Interviewer: What is the target, and what does the binder start from?
The target sequence: MIVDLEIMKQHLSIDNDLTIHDKLIKSYIQAAHKHIENELNSKIVTSSEQISECGSKKVIYFDESLRQAVYLIVTHWFENRGIISVGNNVNKLPMAVDVLLFPYREHFIG
The starting binder sequence: SDEEDREALKSMMYSNPELGKRLRKYILEQMSIESDEEKKIKSIVNWMKNQGFSDEEIKLIKKALT

Predicted complex (target, then binder):
């Protein structure tokens, strides 16, 4: 996973010995990773060695901006995991994610 | 509405891309070093005032971060 479970739990203020949410948080980390890749139509890599595995998709390196975006996304889903909302879709991510991802969208050259 | 706010954010960031990049960099730095949400937002707001952002732009960013 691009973000360690223990680090994500620290961000959520969950003690590392409290494991009841671990499976859910891992699922959210993996979903956030995929969501960002789909949103940017890009593959996230952590090293140049992974580029050959990406095929023809645009490649972006995992950095602090993407890490903070994962934190925001997972936190949003975790805090809203039991809420059903009409008119204000809880699937809409915080606008702060848009701020963090802005440069990845603006530099696309076809 | 949320859609209007997202469009306003996009317009703000595109109208002066160099300033938008500096804003994003400052927000990212605050996210990385400060866990207290009130302190983080206050620091970002003060920085934006010093850079000459309008009250409307500052209000929009405060909304985005909360």
């Amino acid at each position: 996973m691009i973000v360690d479970l223990e680090i994500m739990k620290q961000h959520l203020s969950i003690d590392n010995d409290l494991t009841i949410h671990d499976k859910l948080i891992k699922s959210y980390i993996q979903a956030a990773h995929k969501h960002i890749e789909n949103e940017l139509n890009s593959k996230i890599v952590t090293s140049s060695e992974q580029i050959s595995e990406c095929g023809s998709k645009k490649v972006i390196y995992f950095d602090e901006s993407l890490r903070q975006a994962v934190y925001l996304i997972v936190t949003h889903w975790f805090e809203n995991r039991g809420i059903i909302s009409v008119g204000n879709n809880v699937n809409k991510l915080p606008m702060a994610v848009d701020v963090l991802l802005f440069p990845y969208r603006e530099h696309f050259i076809g | 509405s949320d859609e209007e706010d997202r469009e306003a954010l996009k317009s703000m960031m595109y109208s002066n891309p160099e300033l938008g990049k500096r804003l994003r960099k400052y927000i990212l730095e605050q996210m990385s070093i400060e866990s207290d949400e009130e302190k983080k937002i206050k620091s970002i707001v003060n920085w934006m005032k010093n850079q000459g952002f309008s009250d409307e732009e500052i209000k929009l960013i405060k909304k985005a971060l909360t």

Designer: The target is a phage gp6-like head-tail connector protein from an unclassified Gilliamella entry, possibly one domain of it. Connectors of this kind help join a phage's capsid to its tail. The binder is a 66-residue minibinder. Every structure and every effect on binding discussed here is computed by a model; none is a laboratory result.

Interviewer: What does the site look like?

Designer: It is mostly helical. The target's M95, V99, L100, F102 and P103 offer a greasy surface, while E64, S65 and Q68 form a more polar edge. D98 is negatively charged, K92 and R105 positively charged. The binder's helices 1 and 2 supply most of the contacts, and helix 4 adds A64.

Interviewer: The first step is A64I, on helix 4. What happens?

Designer: It is disfavored by the calculation, so the starting design remains the working design. A64 rests against the target's M95, and its backbone hydrogen-bonds with the backbone of A96. With isoleucine, the model finds no reliable placement. Perhaps the bulkier side chain, branched close to the backbone, crowds this spot.

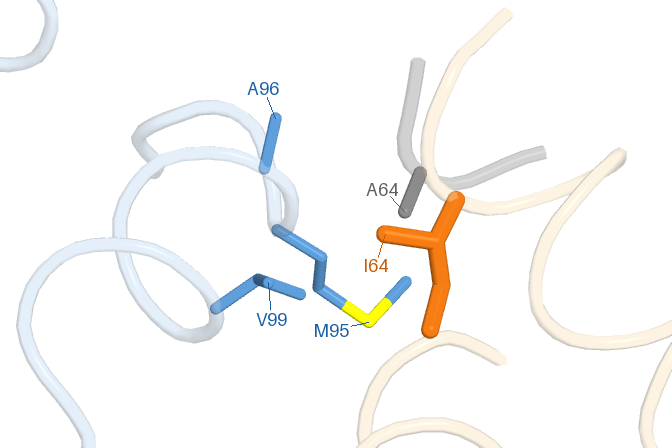
A64I, with the old side chain in gray, the new one in orange and the target's M95, A96 and V99 in blue. Throughout, dashed lines are the polar contacts of just the one model drawn; only those that persist from model to model count as bonds in the text.

Interviewer: Next is L9I, on helix 1. Does swapping one greasy residue for another matter?

Designer: Predicted affinity is lower, and L9 stays. The leucine sits against the target's V99; the isoleucine has no dependable pose. The two are equally greasy and equal in size, so the likely issue is shape.

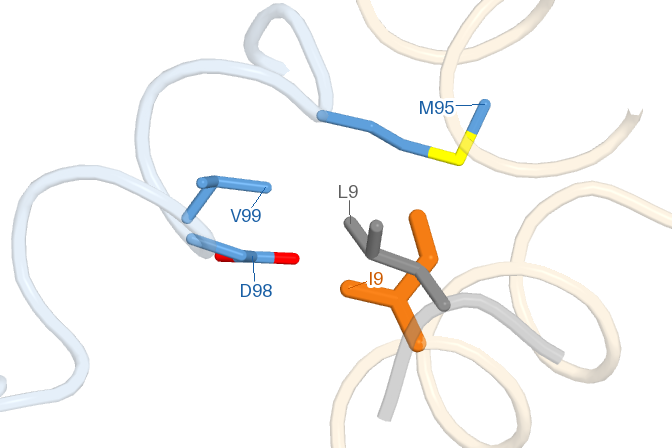
L9I beside the target's M95, D98 and V99.

Interviewer: And D5Y, also on helix 1?

Designer: The calculation disfavors this one too, and the mutation is dropped. D5 touches the target's M95, but the tyrosine cannot be placed with confidence. The lost negative charge may matter, though the contacts show no charged partner for it.

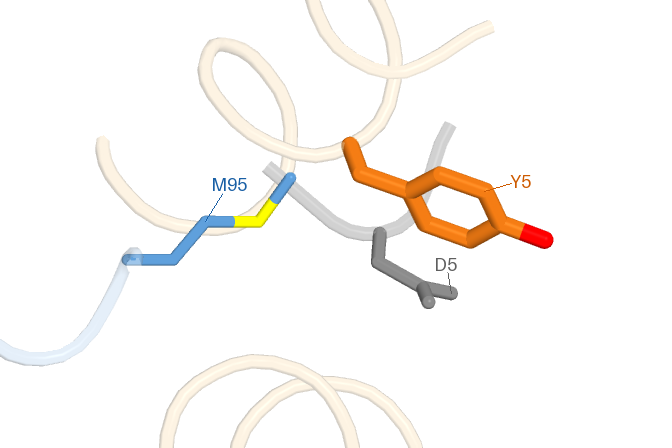
D5Y beside the target's M95.

Interviewer: D2Y puts the same new residue near the start of helix 1. How does it fare?

Designer: Predicted affinity is higher, and D2Y joins the working design. D2 has only slight contact with the target's K92 and M95. Y2 lies firmly against both, and its side chain hydrogen-bonds to the backbone of L93. A plausible reason is that tyrosine brings both a greasy ring and a polar hydroxyl. Nearby, the binder's R6 gives up its own hydrogen bond to L93 and gains a salt bridge with the target's E39, while L9 now reaches M95.

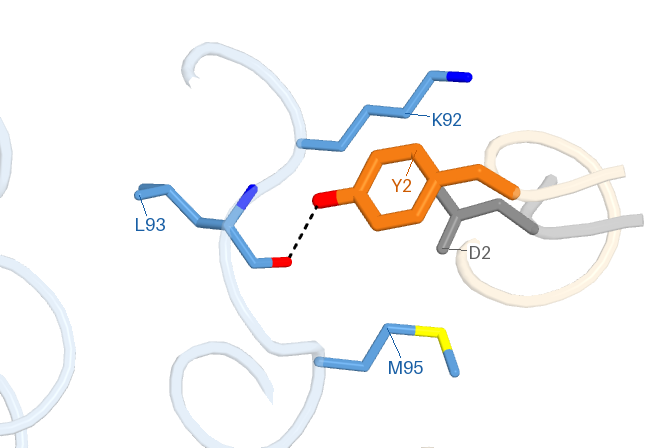
D2Y beside the target's K92, L93 and M95.

Interviewer: Then R6S, which removes that arginine. What is the result?

Designer: Predicted affinity is much lower, so R6 is kept. The arginine forms salt bridges with the target's E39 and D98 and rests on M95. Serine keeps only faint contact with M95 and D98. The probable cause is the loss of a positive charge facing acidic residues. Losing R6 also removes a like-charge neighbor of the target's R105, but that evidently doesn't compensate.

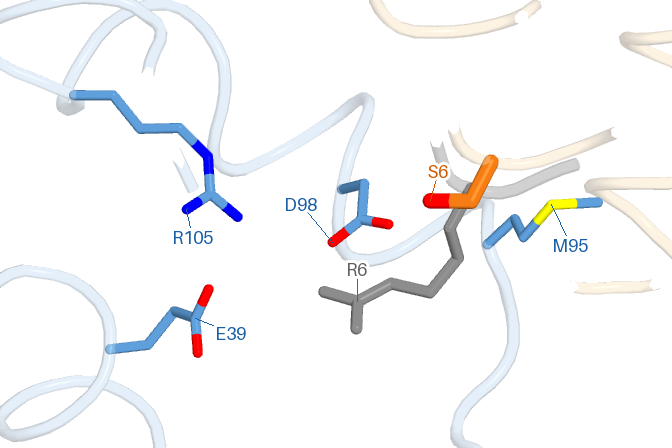
R6S beside the target's E39, M95, D98 and R105.

Interviewer: On helix 2, L28V trims a side chain. Better or worse?

Designer: It is favored by the calculation, and V28 is carried forward. The surprise is that contacts shrink: L28 touches the target's E64, S65, Q68 and L100, whereas V28 keeps only E64 and S65. R6 also loses its salt bridge with E39. One possible reason is that a smaller greasy side chain suits this polar edge better, but the contacts alone don't account for the gain.

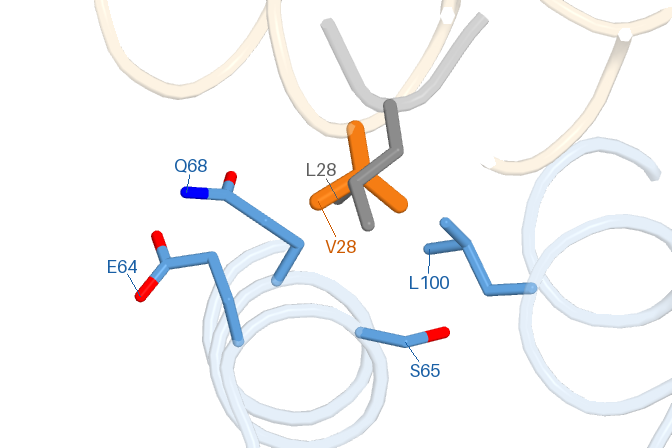
L28V beside the target's E64, S65, Q68 and L100.

Interviewer: E7M is on helix 1. What does it do?

Designer: Predicted affinity drops, and E7 stays in the working design. Neither the glutamate nor the methionine holds a steady contact with the target, so the interface offers no explanation.

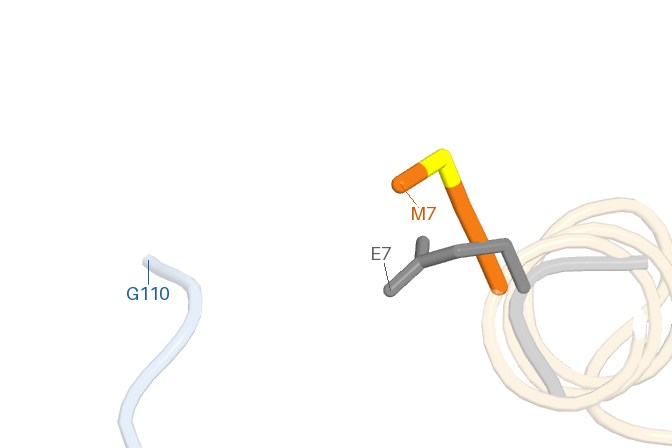
E7M, with the target's G110 drawn.

Interviewer: What about I61R, on helix 4?

Designer: It is strongly disfavored by the calculation and goes no further. I61 just grazes the target's V99, and the arginine has no trustworthy pose. A likely problem is a long, charged side chain arriving next to a greasy residue.

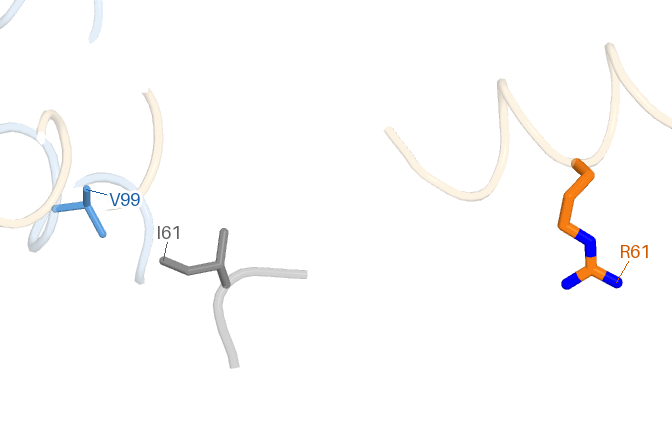
I61R, laid onto the earlier design's pose, near the target's V99.

Interviewer: R24Q, on helix 2, removes an arginine that touches the target. Does that cost anything?

Designer: No: predicted affinity is much higher, and Q24 enters the working design. R24 hydrogen-bonds to the target's S65 and lies along V99, L100 and P103. Q24 keeps all of those and adds a side-chain hydrogen bond to the backbone of L100. Glutamine probably suits this mostly greasy patch because it can hydrogen-bond without carrying a charge. Nearby, the binder's S32 trades its hydrogen bond with E64 for simple contact.

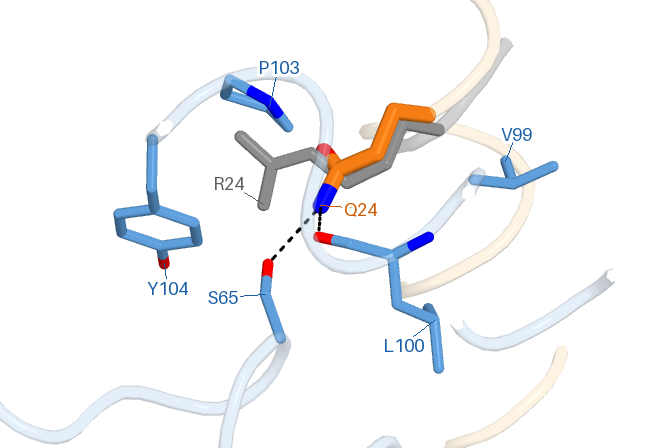
R24Q beside the target's S65, V99, L100, P103 and Y104.

Interviewer: Y14W enlarges an aromatic residue on helix 1. Any effect?

Designer: The calculation sees no clear difference, so Y14 is retained. The tyrosine sits against the target's F102; the tryptophan does the same and also reaches E106. That extra contact brings no evident benefit.

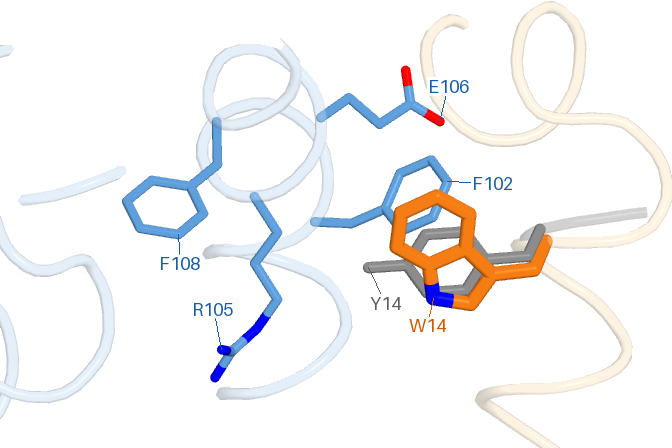
Y14W beside the target's F102, R105, E106 and F108.

Interviewer: Position 61 comes up again, now as I61T. Is threonine tolerated?

Designer: Apparently so: predicted affinity is about unchanged, and I61 stays in place. Threonine loses the slight contact with the target's V99, and the binder's K63 comes away from M95. Being small and uncharged may be why it avoids the arginine's penalty.

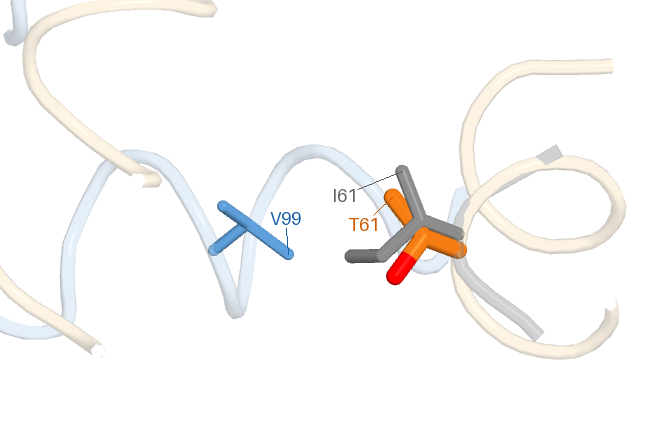
I61T near the target's V99.

Interviewer: And Y14L, which removes the aromatic ring altogether?

Designer: Again there is no meaningful change, and the working design keeps Y14. Leucine still rests on the target's F102. Tyrosine, tryptophan and leucine all keep that contact, which suggests that a sizeable greasy surface is enough here.

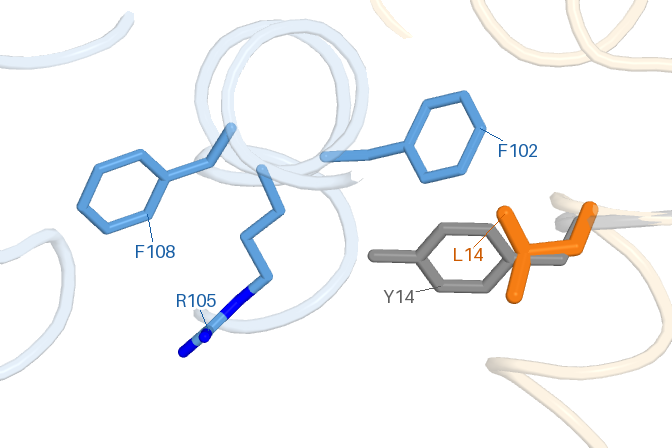
Y14L beside the target's F102, R105 and F108.

Interviewer: M31P places a proline in helix 2. What follows?

Designer: Predicted affinity falls sharply, and M31 is kept. The methionine touches the target's Q68 and L100; the proline touches nothing steadily. The whole pose shifts, and the binder's Y2, K21 and Q24 each lose a contact. Proline tends to disrupt helices, which is the likely cause.

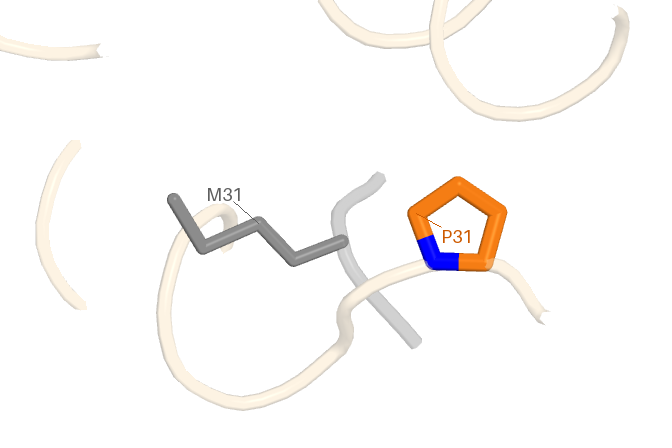
M31P, with the old binder laid onto the new pose; no target residue is close enough to be drawn.

Interviewer: D5V revisits position 5 with a smaller residue than tyrosine. Does that help?

Designer: It is disfavored by the calculation, and D5 remains. Valine keeps the contact with the target's M95, yet the binder's Q24 loses V99 and K63 loses M95. Both replacements tried here remove the negative charge, so that charge may be useful, although no contact shows how.

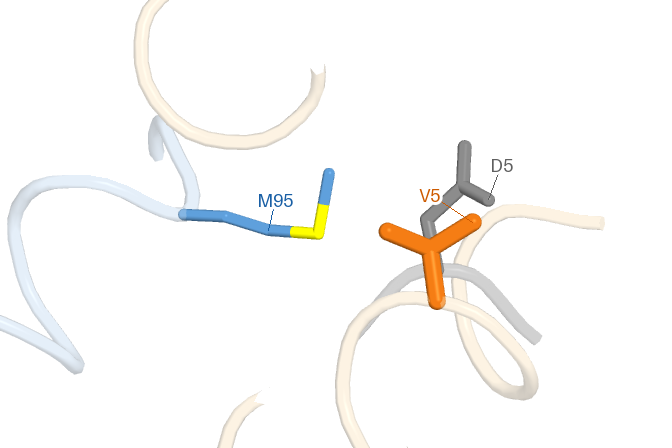
D5V beside the target's M95.

Interviewer: A64M puts a longer side chain where isoleucine was tried. How does it compare with alanine?

Designer: The two come out about level, so A64 stays. Methionine touches the target's M95, A96 and V99, but the backbone hydrogen bond with A96 is gone, as is K63's contact with M95. Methionine is flexible and unbranched, which may explain why it is easier to accommodate than isoleucine.

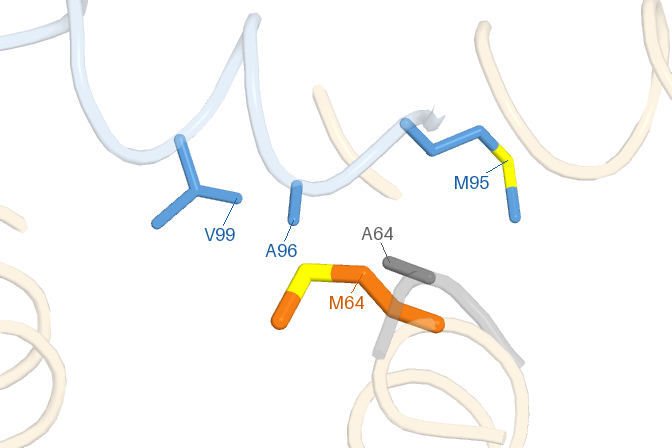
A64M beside the target's M95, A96 and V99.

Interviewer: And S32H, on helix 2?

Designer: It makes no clear difference to predicted affinity, and S32 stays. Serine rests against the target's E64; histidine does too and adds a hydrogen bond. The contacts don't show why that bond brings no gain.

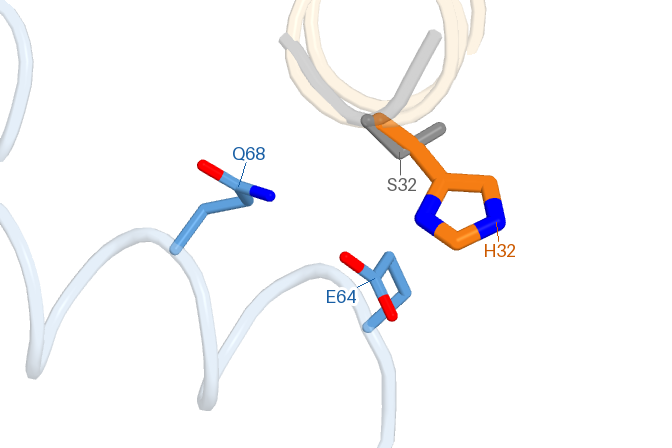
S32H beside the target's E64 and Q68.

Interviewer: Which design comes out best overall?

Designer: The one carrying D2Y/L28V/R24Q. Its predicted affinity is far higher than the starting design's, and the model is confident in its interface.
The final binder sequence: SYEEDREALKSMMYSNPELGKRLQKYIVEQMSIESDEEKKIKSIVNWMKNQGFSDEEIKLIKKALT

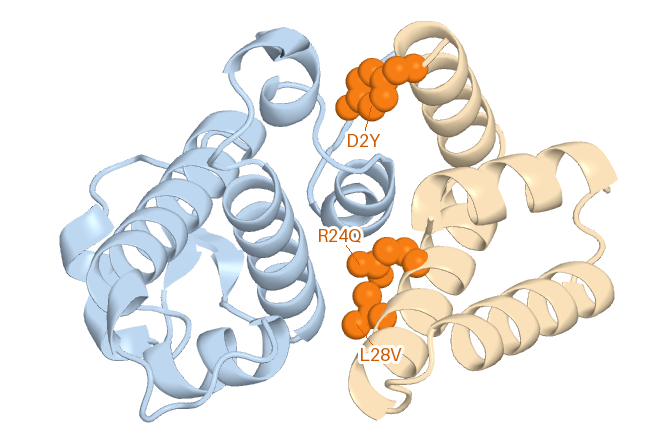
The whole final complex, with the target in pale blue, the binder in pale orange and the side chains changed from the start as orange spheres.

Interviewer: So what does this target want from a binder?

Designer: On helix 1, the predictions favor tyrosine at position 2, against the target's K92 and M95 and bonded to the backbone of L93. They favor arginine at 6 to pair with D98, and leucine rather than isoleucine at 9, against M95 and V99. Position 14 needs greasy bulk against F102, aromatic or not. Aspartate is the best residue tried at 5, for reasons that remain unclear.

On helix 2, the predictions favor an uncharged hydrogen-bonding side chain at 24, where glutamine serves S65 and L100, and a compact greasy one at 28, beside E64 and S65. Position 31 should keep a residue that suits a helix, such as its methionine, which reaches Q68 and L100. Serine and histidine do equally well at 32.

On helix 4, alanine or methionine suits position 64 better than isoleucine. The things to avoid are arginine at 61, proline within helix 2 and loss of the positive charge at 6. E7 is a caution: a residue with no steady target contact can still matter to the prediction. And L28V shows that more contacts don't always mean higher predicted affinity.